The target is a RelE/ParE family toxin from a type II toxin-antitoxin system of Flavobacterium, possibly just one domain of it. Its binding site spans helices and a neighbouring strand.

Target sequence: MIIYELSRLSKLDLEEIWVWTLDNFSINQADYYIENLIYKIEEHCKHLDNKIVVEQHFLDYKYVLYQSHYIFYLKTSENKISIVRVLHQNRNITRILKNHS

Starting nanobody: QVQLQESGGGLVQAGGSLRLSCAASGRTSLVFIMGWFRQAPGKEREFVAAVRKLGGNTYYADSVKGRFTISRDNAKNTVFLQMNSLKPEDTAVYYCAGGWLGSLVGSPDNYDYWGKGTQVTVSS

The site includes target K11, L14, E15, W18, V19, D31, Y32, I34, E35, I38 and E42 in helices, and I3, Y4 and L6 in the strand. Numbering is sequential along each chain. All structures and binding effects here are computed, with nothing measured. Each variant changes the nanobody and is compared with the reference, the best design so far, initially the starting sequence.

The first variant makes W100F and L104D in CDR3, where W100 packs against target L6, K11 and L14, and L104 against target I3. Predicted affinity is lower. F100 loses the K11 contact and D104 finds no steady partner, so reduced nonpolar packing probably explains the drop.

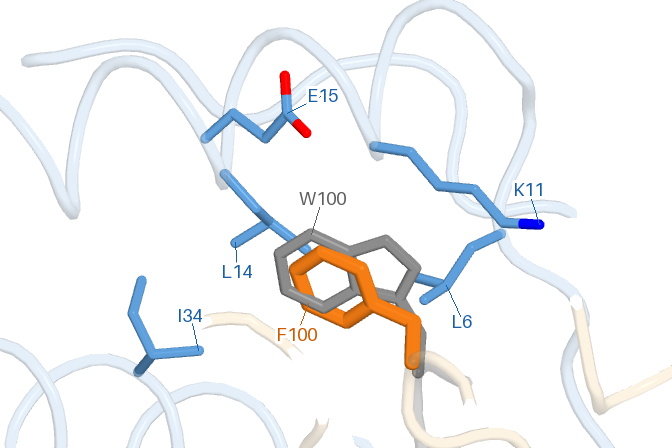
W100F beside target L6, K11 and L14, with the old side chain gray, the new one orange and target residues blue. These views use one predicted model apiece and draw its polar contacts as dashes; the text follows the consensus of the predictions, so the two can differ.

W100Y and L104R replace the same tryptophan and leucine. The pair is expected to hurt, and the model cannot place the nanobody reliably. A hydroxyl and a charge may be poor matches for these largely nonpolar contacts.

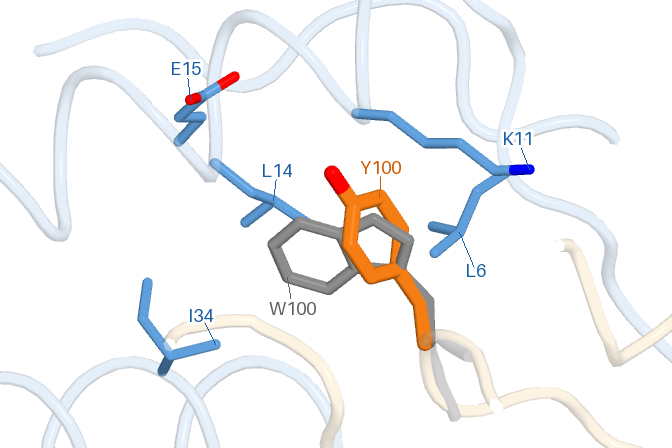
W100Y with target L6, K11, L14, E15 and I34.

Next come L30D in CDR1 and L54I in CDR2. L30 lies against target E15 and W18, and L54 against target D31 and E35. This variant ranks far lower, with an uncertain binding mode. Aspartate could repel E15, although isoleucine's different branching may also matter.

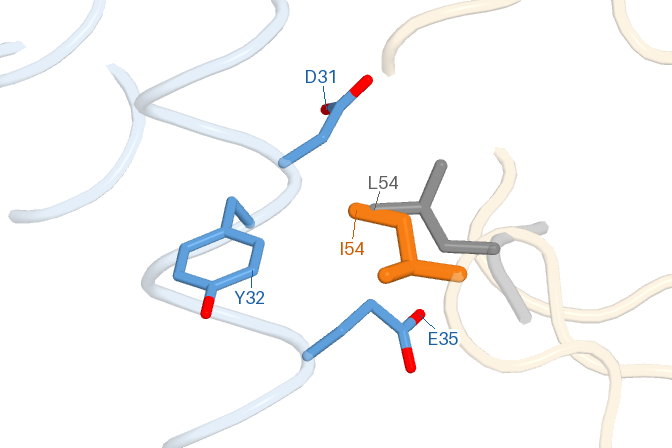
L54I near target D31, Y32 and E35.

R27K in CDR1 and D112E in CDR3 alter residues that form salt bridges with target E15 and K11, respectively. Together they are predicted to be harmless, and the reference stays. Both bridges survive, suggesting that these positions tolerate a different side chain of the same charge.

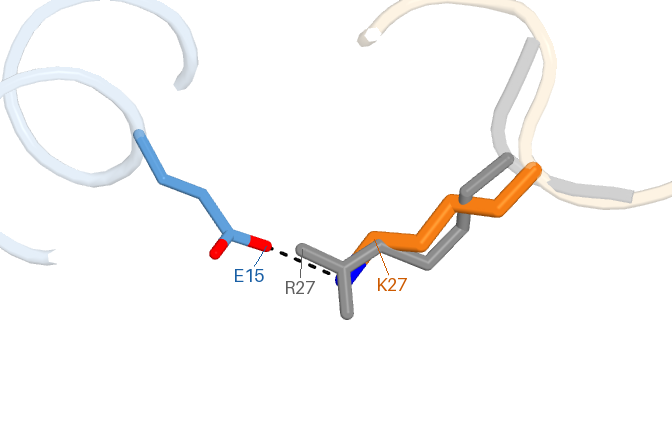
R27K and target E15.

In CDR2, R52L replaces the arginine bridging to target E35 and E42, while L54H replaces the leucine on target D31 and E35. Predicted affinity is much lower, and no dependable complex emerges. Removing a positive charge from this acidic surface is a plausible cause, though histidine's share is unknown.

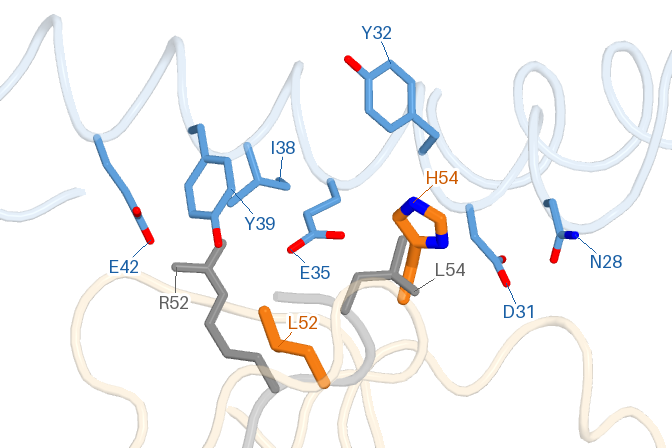
R52L and L54H with target residues including D31, E35 and E42.

L30Q and F32Y change two CDR1 residues, the leucine on target E15 and W18 and the phenylalanine on target I34 and E35. The combination is predicted to be very harmful, leaving the interface unresolved. Both add polar groups, which can be costly to bury without hydrogen-bond partners.

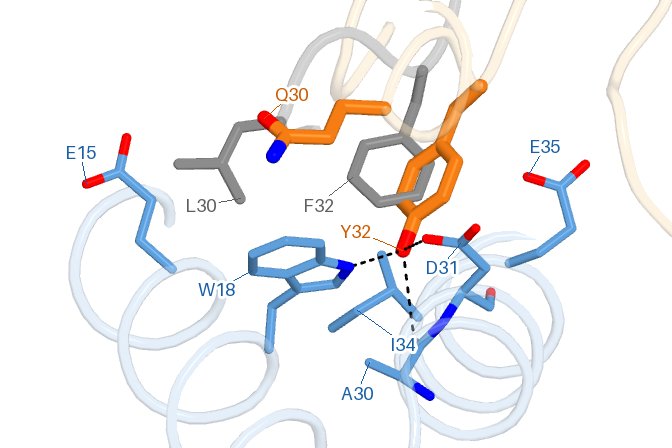
L30Q and F32Y near target E15, W18, I34 and E35.

F32Y, again at the contact with target I34 and E35, is paired with L101R. In CDR3, L101 packs on target I38 and hydrogen-bonds through its backbone to target Y4. The variant ranks far lower and has no reliable placement. Arginine may be too long and polar beside I38, but F32Y could account for the loss too.

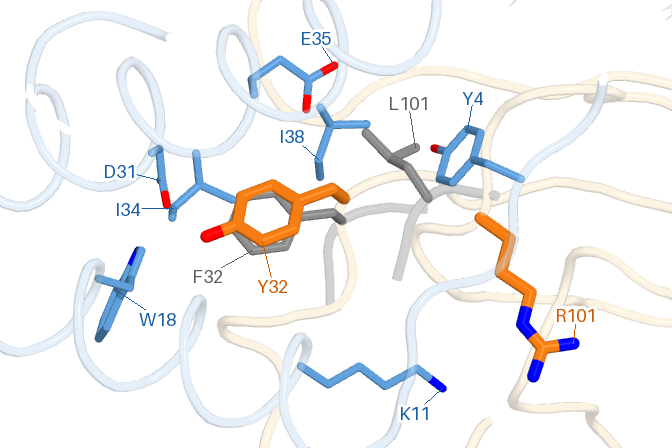
F32Y and L101R with target Y4, I34, E35 and I38.

R52N and L54V shorten the arginine paired with target E35 and E42 and the leucine against target D31 and E35. They are expected to hurt badly. The binding geometry is uncertain, but neutral asparagine cannot form salt bridges, and valine may not reach as far as leucine.

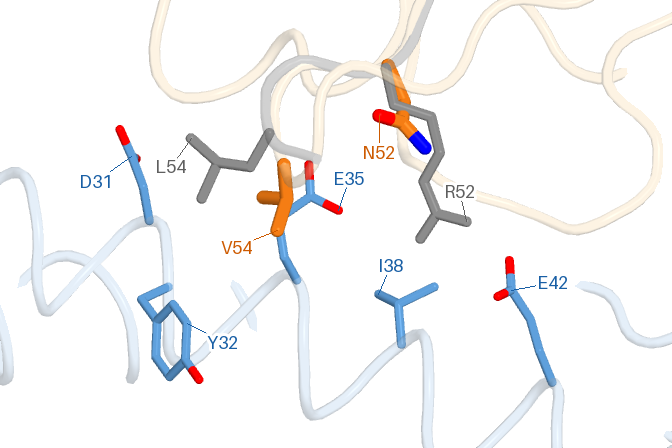
R52N and L54V, laid onto the reference's pose, near target D31, E35 and E42.

R27I replaces the partner of target E15, and S103W replaces a CDR3 serine that packs on target I3 and Y4 and hydrogen-bonds to the Y4 backbone. Predicted affinity falls sharply, with no trustworthy pose. Losing the charge, crowding the strand, or both could be responsible.

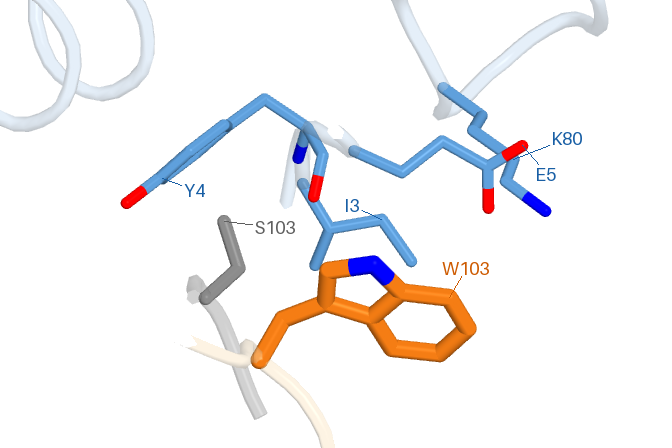
S103W beside target I3, Y4, E5 and K80.

W100Y returns alongside L104V, changing the tryptophan on target L6, K11 and L14 and the leucine on target I3. The result ranks far lower, again without a settled interface. Both side chains shrink, which may leave the nonpolar surface poorly covered.

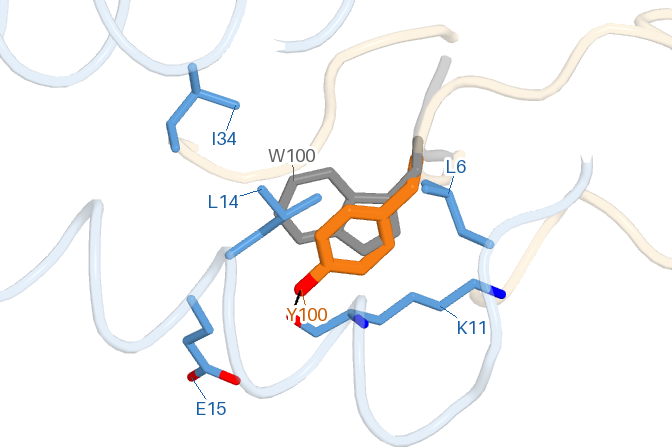
W100Y among target L6, K11, L14, E15 and I34.

R27N and L54W act on the salt bridge to target E15 and the packing against target D31 and E35. This pair is predicted to be harmful, and its contacts cannot be assigned reliably. Asparagine gives up the charge, while tryptophan may be too bulky for leucine's place.

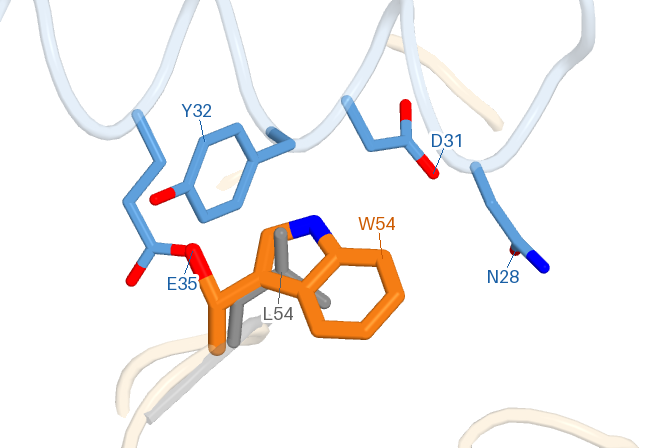
L54W near target N28, D31, Y32 and E35.

F32P and W100L replace the aromatic residues facing target I34 and E35 and target L6, K11 and L14, respectively. Predicted affinity is far lower, and the model offers no convincing arrangement. Two broad packing surfaces are removed, and proline may also distort CDR1.

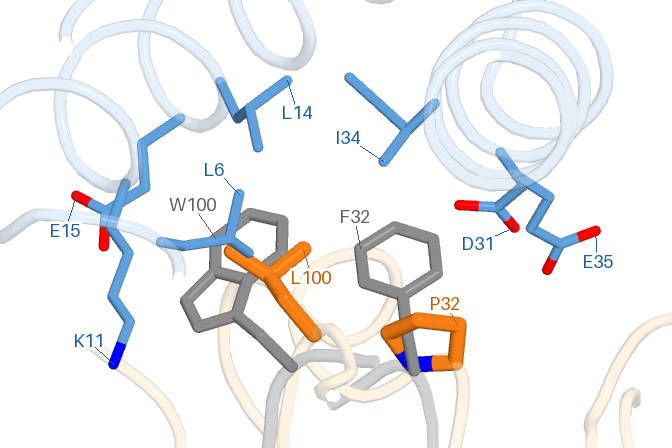
F32P and W100L with target L6, K11, L14, I34 and E35.

S29Y changes a CDR1 serine resting on target W18, and R52K changes the arginine bridging to target E35 and E42. The variant ranks higher and becomes the reference. Y29 packs on target E15 and W18 and hydrogen-bonds to E15, while binder F32 takes up contact with W18 as binder L30 loses it. K52 stays positive but only grazes the glutamates. The tyrosine's contacts are the likelier source of the gain, though neither substitution is tested alone.

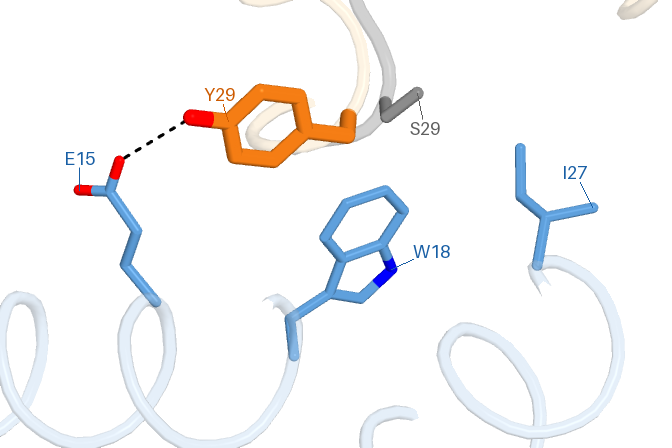
S29Y with target E15, W18 and I27.

On this reference, Y29L replaces the tyrosine engaging target E15 and W18, and L101V trims the leucine on target I38. The pair is expected to hurt. L29 packs on target W18 and I27 but loses E15, and binder K53 stops packing on target D31. V101 keeps I38 and makes a backbone hydrogen bond to target Y4, so the loss more plausibly comes from position 29.

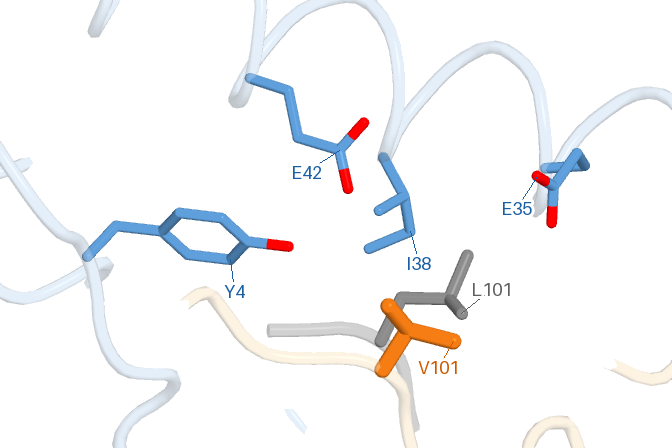
L101V near target Y4, E35, I38 and E42.

R27Y and S103V replace the arginine paired with target E15 and the serine that touches target I3 and hydrogen-bonds to target Y4. Predicted affinity is much lower, with the nanobody's position in doubt. As with R27I and S103W, a charge and serine's hydroxyl disappear together, and either could matter.

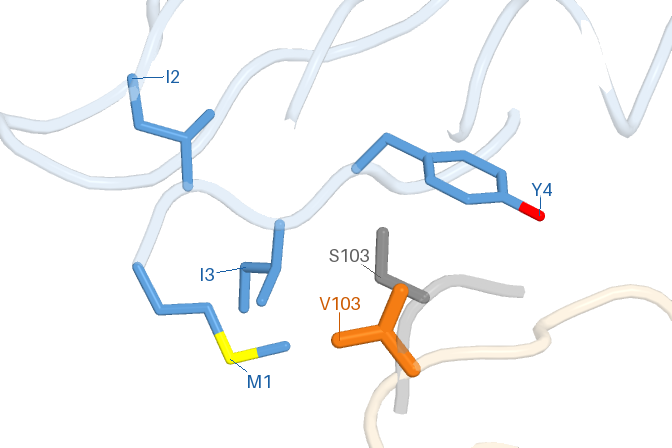
S103V beside target M1, I2, I3 and Y4.

L101A and N110I change two CDR3 residues, the leucine on target I38 and an asparagine that only brushes target Y4. The pair is expected to help greatly and becomes the reference. A101 still packs on I38, while I110 has no lasting target contact. Binder S103 gains a backbone-to-backbone hydrogen bond with target Y4, and binder Y29 and D112 gain packing on target V19 and K11, respectively. Alanine may let the loop settle closer, or isoleucine may influence its shape. The contacts do not separate these possibilities.

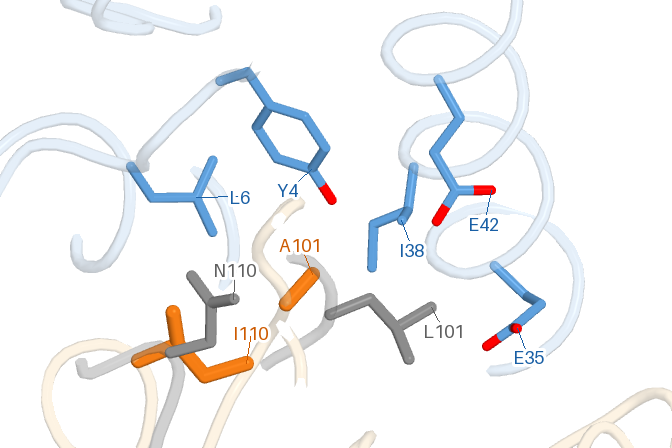
L101A and N110I with target Y4, L6, E35, I38 and E42.

This design is the best overall, carrying S29Y, R52K, L101A and N110I. It ranks far higher than the start, and its interface is predicted with confidence.

Final nanobody: QVQLQESGGGLVQAGGSLRLSCAASGRTYLVFIMGWFRQAPGKEREFVAAVKKLGGNTYYADSVKGRFTISRDNAKNTVFLQMNSLKPEDTAVYYCAGGWAGSLVGSPDIYDYWGKGTQVTVSS

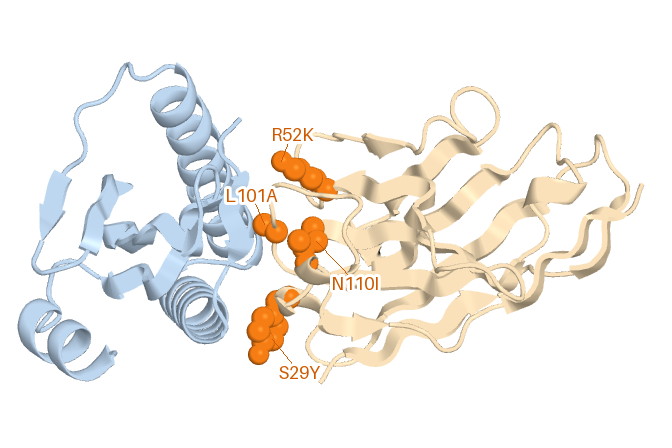
The final complex, with the target pale blue, the nanobody pale orange and side chains differing from the start as orange spheres.

The predictions favor aromatic packing on the helices: binder W100 on target L6, K11, L14, E15 and I34, F32 on target W18, D31 and I34, and Y29 on target E15, W18 and V19. Binder leucines 30, 54 and 104 add packing on target E15, D31/E35 and I3, respectively. Complementary charges complete the helical contacts, with positive residues at binder 27, 52 and 53 facing target E15, E42 and D31, and a negative one at 112 facing target K11. Along the strand, the preferred design has small residues, with binder A101 on target I38 and binder G102 and S103 hydrogen-bonding to target Y4.

Because every variant pairs substitutions, individual preferences remain inferences. The predictions argue against neutralizing binder 27 or 52, replacing W100, F32, L54 or S103, and putting polar or charged side chains at 30, 101 or 104.